Reading a nanobody interface against a RelE/ParE family toxin

The target is a type II toxin-antitoxin system RelE/ParE family toxin from Thalassolituus, or possibly one domain of it: MNGFRVSNAAMNDLRGVAACTERTWGGQQRRDYLRRIDETFHFLANNPSLGSHCDYIAADLRKYPCGSHVIYYELDATGIFVVRVLHREMDVSAEIG

The starting binder is a 123-residue nanobody: QVQLVESGGGLVQAGGSLRLSCAASGRPISSYIMAWFRQAPGKEREFVAAVLRTGGTHYADSVKGRFTISRDNAKNTVFLQMNSLKPEDTAVYYCAALDISRVGSGAGSNYYWGQGTQVTVSS

Here is the predicted structure of the unmutated complex.
């Protein structure tokens, strides 16, 4: 399979991304950016090995940049499992660990 | 049923530039994520670059900063601008269209492929 699943934590991350983007840039930019993130999930599901390994956080975790954020995901039998979507300036060890 | 035809390949000296084109027919490329892959002799086909329908771009680490993918939906054409070419970039380059409206039966099953164009970078 080449689909994706999104964790509850990543869903909450995306809600924060949406709220922040809308406050800063308005509703059209929010829609465009979230559409880009969603399309990137589909892209990664079809190319799951593109993300860099995150061994310093957890085995089997990968990361892939998208705009101002980094998508953290694992491979699974159905494609990918999106674990978090964090701003690239965040301390990843505190947010995941 | 999108058909893809690459052009613009050739022989170029290291440090040089080359621009590949991918002409699509049968279906509008606005419906697909468009990508370039490459395959060197004796190696597996590897991802080079993609441009999403939303306009976002993605690059393999080995080409980031040197290659630029773009699409022109009105001309139904995808481009790959390749700068600062290295002998390691020598490969057959393939244009690909990814249909994400279908959850496929495995990786690679949703791609439509061109025939490829040879790029050779001499030292």
């Amino acid at each position: 399979m080449n689909g994706f699943r999104v964790s509850n934590a990543a869903m909450n991350d995306l809600r924060g991304v949406a709220a922040c983007t809308e406050r800063t840039w308005g509703g059209q930019q929010r829609r465009d950016y979230l559409r880009r993130i969603d399309e990137t999930f589909h892209f990664l599901a079809n190319n799951p090995s593109l993300g860099s390994h995150c061994d310093y956080i957890a085995a089997d975790l990968r990361k892939y940049p998208c705009g101002s954020h980094v998508i953290y995901y694992e491979l699974d039998a159905t494609g990918i499992f999106v674990v978090r979507v964090l701003h690239r300036e965040m301390d990843v060890s505190a947010e995941i660990g | 049923q999108v058909q893809l035809v690459e052009s613009g390949g050739g022989l170029v000296q290291a440090g040089g530039s080359l621009r590949l084109s991918c002409a699509a027919s049968g279906r509008p490329i606005s419906s697909y994520i468009m990508a370039w892959f490459r395959q060197a002799p004796g190696k597996e086909r590897e991802f080079v670059a993609a441009v999403l329908r939303t306009g976002g771009t993605h690059y393999a680490d080995s080409v980031k900063g040197r290659f630029t993918i773009s699409r022109d939906n009105a001309k139904n054409t995808v481009f790959l601008q390749m700068n600062s070419l290295k002998p390691e970039d020598t490969a057959v380059y393939y244009c690909a269209a990814l249909d994400i409206s279908r959850v496929g039966s495995g990786a690679g099953s949703n791609y439509y492929w061109g025939q490829g164009t040879q790029v050779t970078v001499s030292s």

The site comprises the target's helical residues R35, R36, E39, T40, H42, F43 and N46, strand residues Y64 and P65, and loop residues M1, N2, N47 and L50. Numbering runs sequentially along each chain and follows no antibody scheme. All structures and binding changes here come from computation, not from the lab. Each candidate is made from, and compared with, the reference: the best design so far.

1. Problem: After N110Y, does predicted binding to the target go down? Solution: Yes, sharply. N110, in the binder's CDR3, only grazes target N2 and N46, yet with tyrosine there the complex cannot be modelled reliably. A large ring may not fit this polar spot, though such light contacts hardly explain the size of the loss.

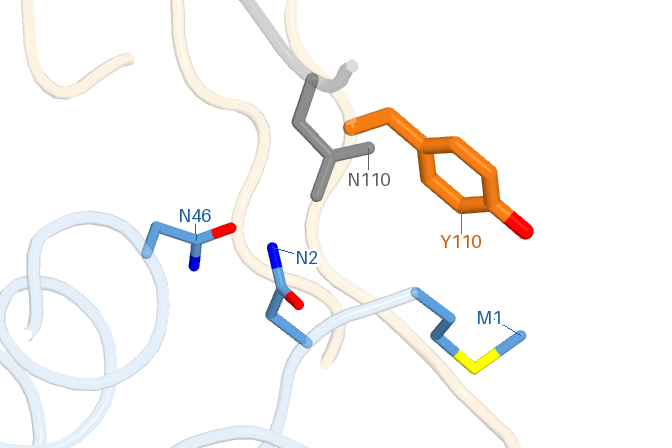
N110Y beside target M1, N2 and N46, with the old side chain gray, the new one orange and target residues blue. These views use one predicted model apiece and draw its polar contacts as dashes; some don't hold up in repeat predictions, and the text doesn't count them.

2. Problem: With I100L, is the binder expected to attach better than before? Solution: No, far less well. I100 in CDR3 rests against target H42, and the leucine candidate finds no dependable pose. Both side chains are hydrophobic and equal in size, which suggests that shape matters here.

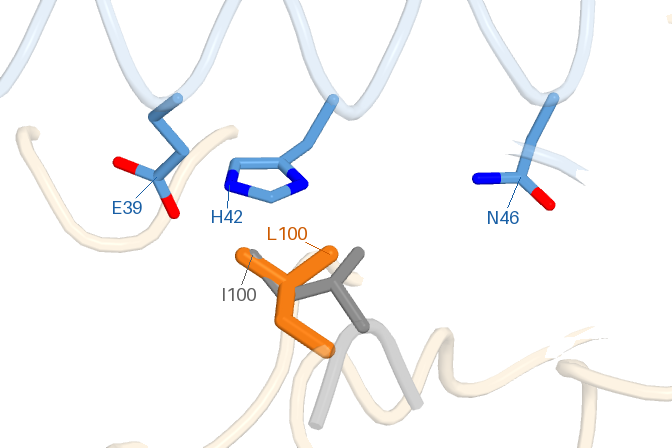
I100L with target E39, H42 and N46.

3. Problem: Could T54Q/S105L boost predicted binding? Solution: No, the pair likely reduces it. T54 in CDR2 lies against target R35 and R36 and hydrogen-bonds to E39 through both backbone and side chain, while S105 in CDR3 brushes target M1. Both replacements are larger and the pose becomes uncertain, but neither can be blamed alone.

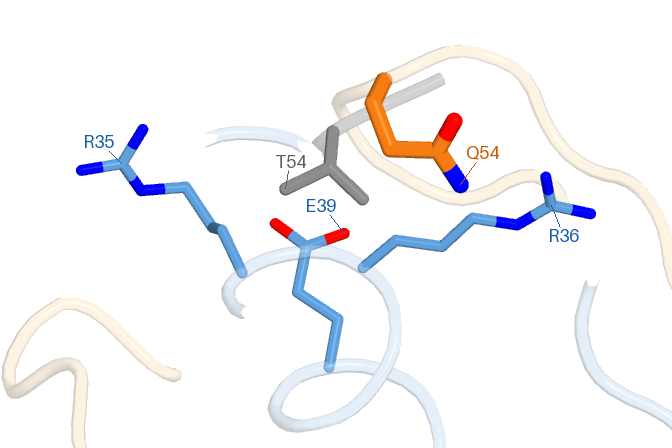
T54Q with target R35, R36 and E39.

4. Problem: Would I100Y/G108L change how the binder is predicted to bind? Solution: Yes, it binds more strongly in the model. Y100 keeps the contact with target H42 and also reaches E39, plausibly because its ring covers more of the helix. Also in CDR3, L108 lightly meets target N46 and N47, where glycine made no lasting contact. Binder L98 gains packing against target F43, and binder Y111 against target N47. The substitutions share the credit, and both enter the reference.

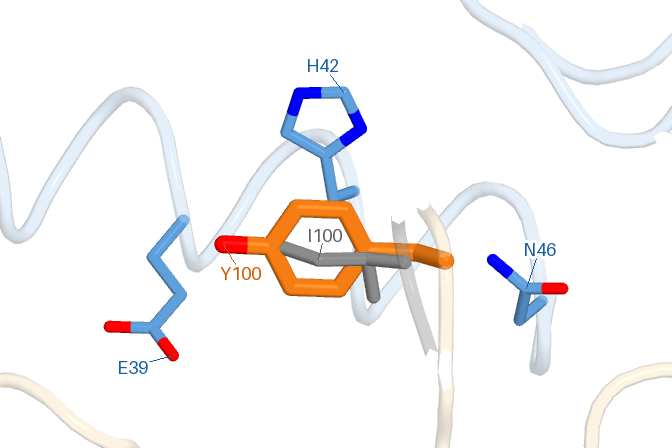
I100Y with target E39, H42 and N46.

5. Problem: If S109H/N110L were built, would it beat the reference in predicted binding? Solution: Probably not; it would fall far short. In the reference's CDR3, S109 hydrogen-bonds to target N2 and N110 to target N46. Leucine's side chain cannot hydrogen-bond and histidine is bulkier than serine, so either could account for the lack of a credible pose.

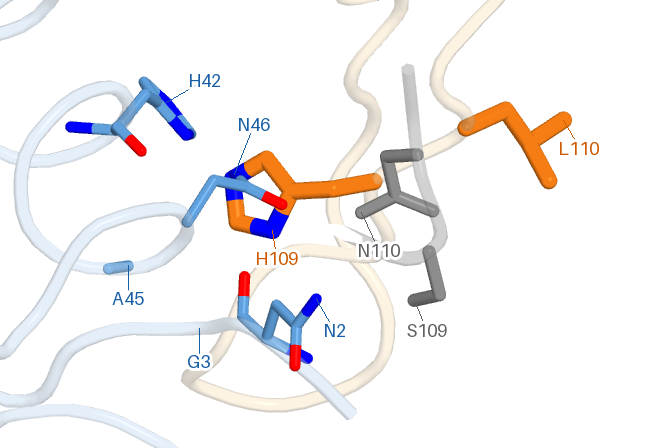
S109H/N110L laid onto the reference pose, with target N2, G3, H42, A45 and N46.

6. Problem: True or false: L98S strengthens predicted binding. Solution: False; it gets much weaker. L98 in CDR3 sits against target F43 and N46, and with serine no convincing complex emerges. A short, polar side chain presumably cannot cover the phenylalanine as leucine does.

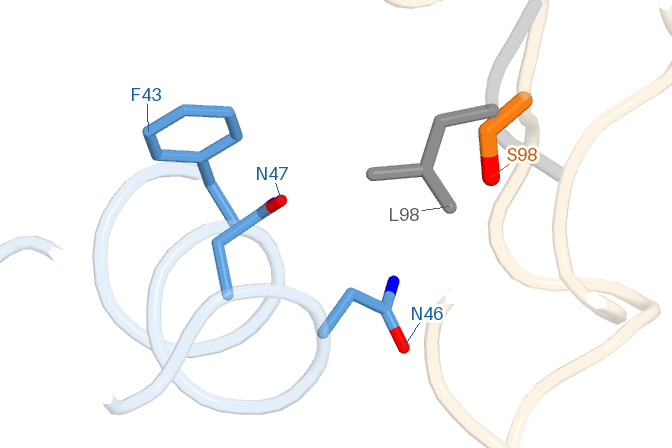
L98S with target F43, N46 and N47.

7. Problem: Does modelled binding go down after Y111N? Solution: Yes, a long way. Y111 in CDR3 both leans on target N47 and hydrogen-bonds to it, whereas the candidate has no reliable placement. Asparagine can form hydrogen bonds too, but probably lacks the reach and broad surface needed.

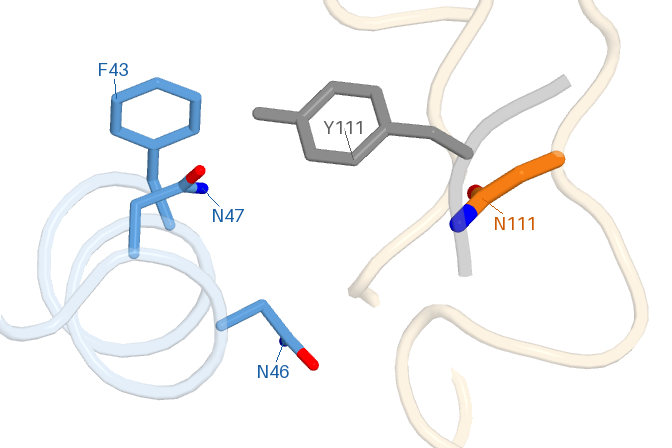
Y111N with target F43, N46 and N47.

8. Problem: Is the binder predicted to attach better after Y100P? Solution: No, much less well. Y100 lies across target E39 and H42, and proline leaves the pose unresolved. It removes the aromatic ring and constrains the CDR3 backbone, and either effect could be responsible.

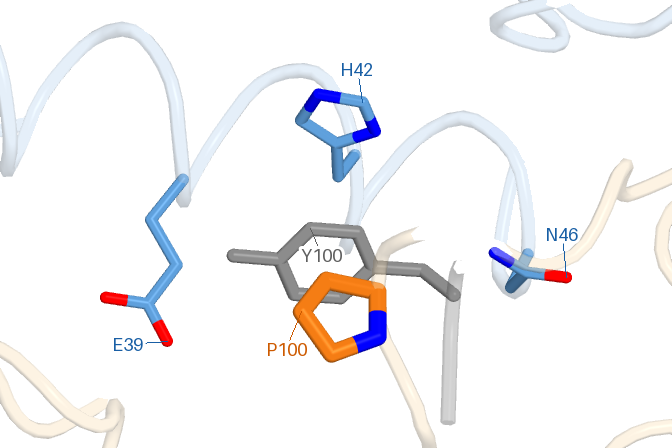
Y100P with target E39, H42 and N46.

9. Problem: Could I33L/G106S raise the computed affinity? Solution: No, it likely lowers it greatly. I33 in CDR1 fits against target E39 and F43, and the backbone of G106 in CDR3 hydrogen-bonds to target N2. The candidate yields no trustworthy pose. Altered branching at 33 or lost flexibility at 106 might be the cause; the pair cannot tell us which.

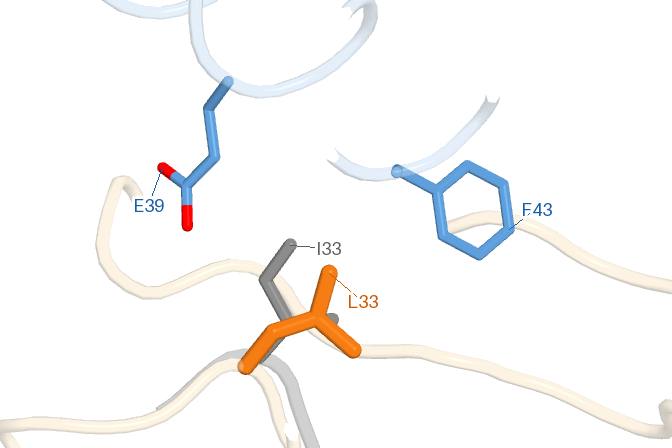
I33L with target E39 and F43.

10. Problem: Would N110R make any difference to predicted binding? Solution: Yes, it is weaker, and the pose is uncertain. N110 hydrogen-bonds to target N46, and arginine, though a good donor, is long and charged. Together with the tyrosine and leucine candidates, this suggests a preference for a compact polar group.

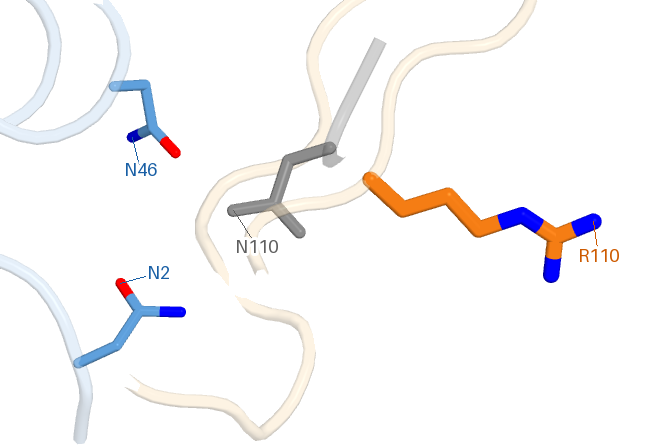
N110R with target N2 and N46.

11. Problem: Would a V103T binder be expected to outbind the reference? Solution: Most likely, yes. V103 in CDR3 touches target M1, whereas T103 has no persistent target contact, so the contacts do not explain the gain. Threonine is similar in shape but more polar, and may suit an exposed loop position. V103T joins the reference.

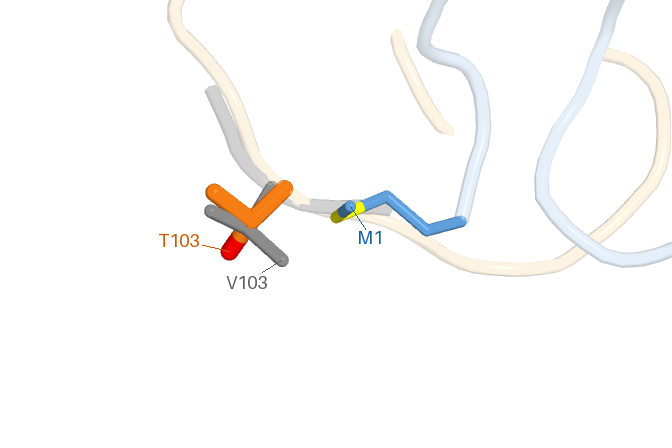
V103T with target M1.

12. Problem: True or false: G104Y strengthens modelled binding. Solution: False; it gets weaker. Glycine and tyrosine alike only skim target M1 and N2, so the contacts show no cause. The ring adds no real packing, and this part of CDR3 may benefit from glycine's flexibility.

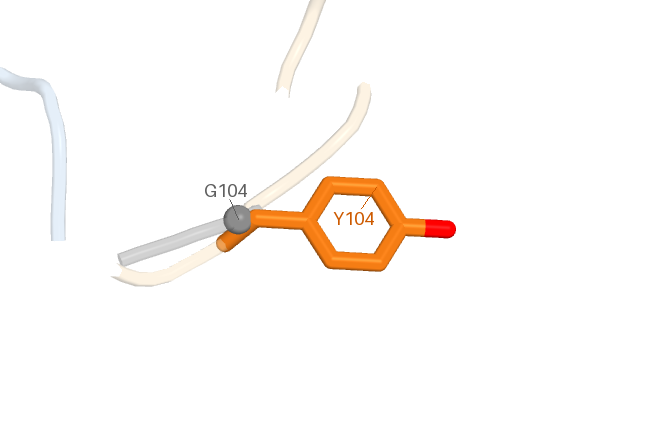
G104Y, with no target residue near enough to be drawn.

13. Problem: After S105A/L108V, does predicted binding fall? Solution: Yes, it falls, and the binder shifts on the target. Position 105 moves from the fringe of target M1 and N2 to pack against F4, while 108 leaves the edge of N46 and N47 for M1 and N2. New hydrogen bonds join binder Y100 to target E39, and binder S109 to target N46 and the N2 backbone. However, those from binder G106 to target N2 and binder N110 to target N46 disappear. Apparently the new contacts do not repay the old.

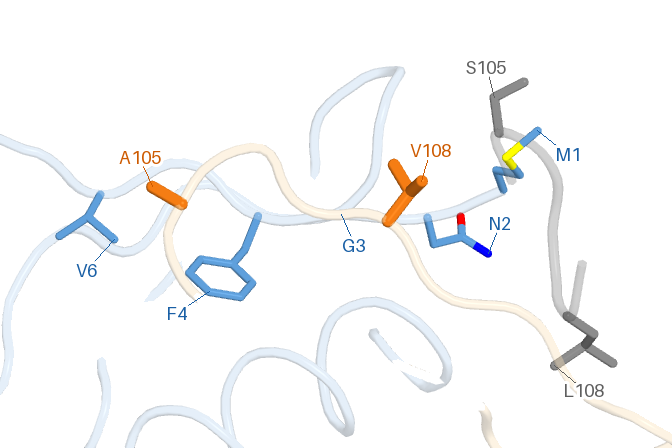
S105A/L108V, with the reference laid onto the candidate's pose, beside target M1, N2, G3, F4 and V6.

14. Problem: With L52H/L108Q, should we expect the binder to attach better? Solution: No, it is predicted to attach far less well. L52 in CDR2 packs against target E39 and F43; H52 hydrogen-bonds to E39 and touches E39 and T40, but leaves F43. Q108 loses leucine's faint contacts. Binder I33 and R53 also stop packing against target E39, and binder T54 against target R36. The new hydrogen bond seems a poor trade for this packing, though either substitution may contribute.

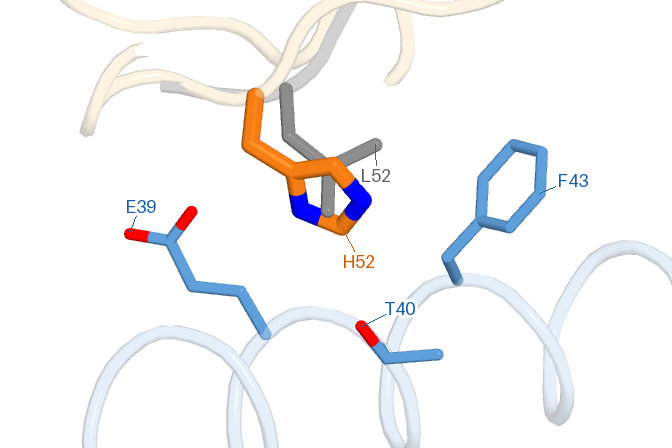
L52H with target E39, T40 and F43.

15. Problem: Could L52I/G106R improve predicted binding? Solution: No, it likely cuts it severely, and no firm pose remains. Isoleucine changes the branching of the side chain against target E39 and F43. Arginine adds bulk and charge where the binder's backbone bonds to target N2. Their effects cannot be separated.

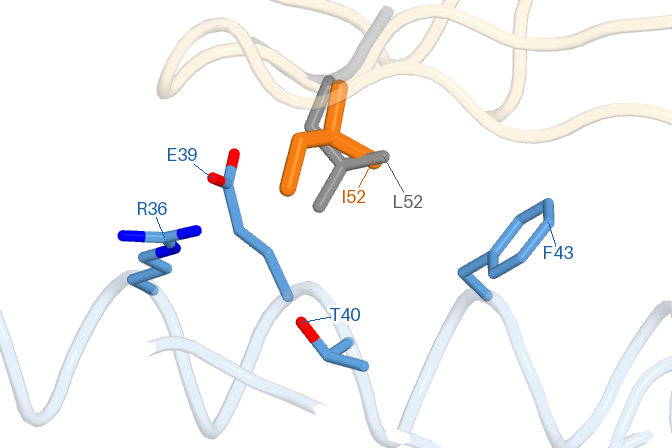
L52I with target R36, E39, T40 and F43.

16. Problem: Would L52N alone alter the computed binding? Solution: Yes, it is far weaker, with no dependable complex. Asparagine is near leucine's size but polar, a likely mismatch for target F43. Since the isoleucine candidate also loses, albeit with a second substitution, position 52 may need leucine's shape as well as its hydrophobicity.

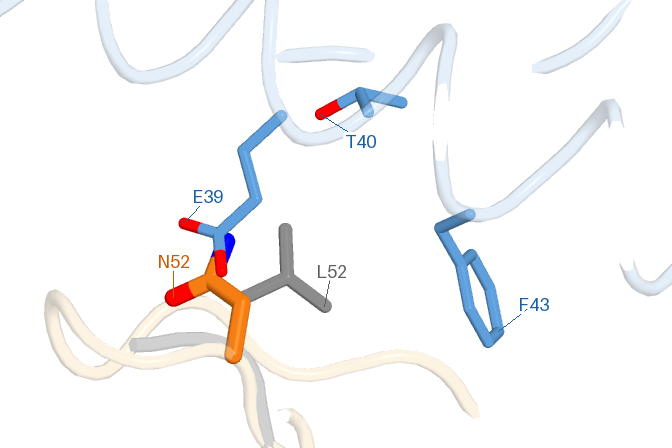
L52N laid onto the reference pose, with target E39, T40 and F43.

17. Problem: If built, would G106M be predicted to beat the reference? Solution: Probably not; it would trail by a wide margin. G106 bonds to target N2 through its backbone, and with methionine the binder cannot be placed with confidence. The serine and arginine candidates point the same way: this turn may need glycine's backbone freedom or have no room for a side chain.

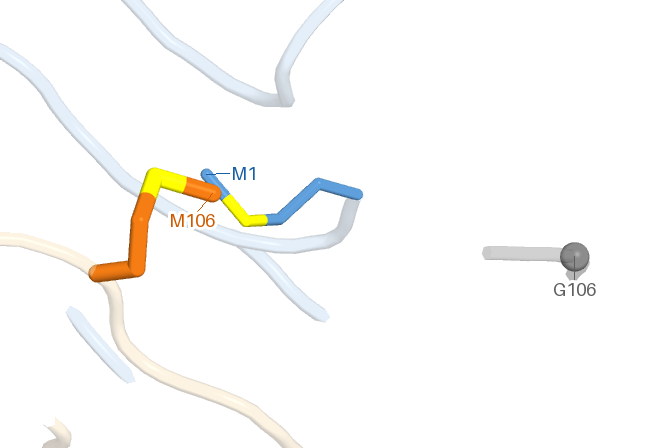
G106M laid onto the reference pose, with target M1.

18. Problem: True or false: T54V strengthens predicted binding. Solution: True, and greatly. Valine gives up threonine's side-chain hydrogen bond to target E39, but keeps the backbone bond and the packing against R35, R36 and E39. Binder H58 now touches and hydrogen-bonds to target T40, and binder Y100 hydrogen-bonds to target E39. A compact, branched, nonpolar group plausibly suits the aliphatic stems of these charged residues, and may free E39 for another partner. T54V is carried forward.

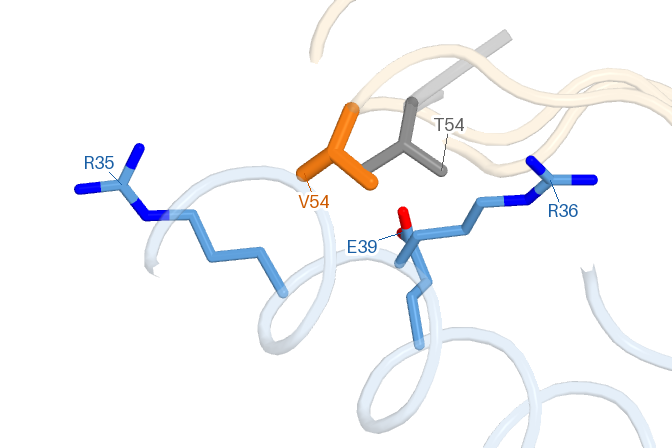
T54V with target R35, R36 and E39.

The best design overall carries T54V/I100Y/V103T/G108L. It is predicted to bind far better than the starting nanobody, with a confidently modelled interface: QVQLVESGGGLVQAGGSLRLSCAASGRPISSYIMAWFRQAPGKEREFVAAVLRVGGTHYADSVKGRFTISRDNAKNTVFLQMNSLKPEDTAVYYCAALDYSRTGSGALSNYYWGQGTQVTVSS

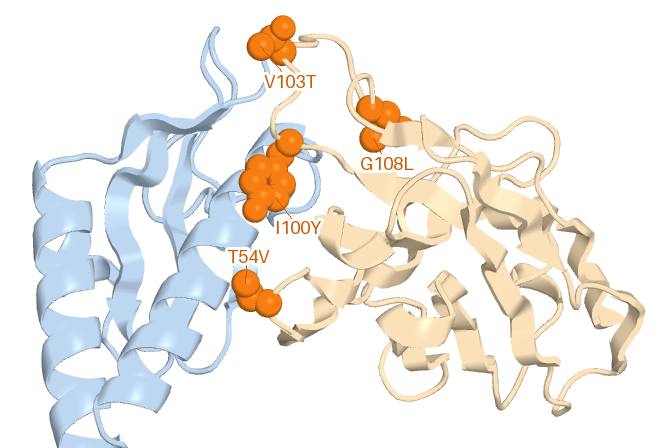
The final complex, with the target pale blue, the binder pale orange and side chains that differ from the start as orange spheres.

What does this target want from a binder? The predictions favor close packing around target E39 and F43. Binder I33, F47, A50, H58 and L98 surround F43, while L52 and V54 lie along R36 and E39. Leucine is preferred at 52 and 98, a small branched hydrophobe at 54, and tyrosine at 100 (introduced together with L108) to span target E39 and H42. E39 takes hydrogen bonds from Y100 and from the backbones of binder R53 and V54, while binder H58 bonds to target T40 and Y64.

Beside this core, the predictions favor a compact amide at binder 110 for target N46 and tyrosine at 111 for target N47. They also favor keeping the small residues G104, S105 and G106 against target M1 and N2, with threonine at 103. They argue against polar replacements at 52 and 98, proline or leucine at 100, bulk at 104, 106 or 110, and a short side chain at 111. Even a swap between leucine and isoleucine cannot be assumed harmless, and a candidate that gains hydrogen bonds can still lose predicted affinity.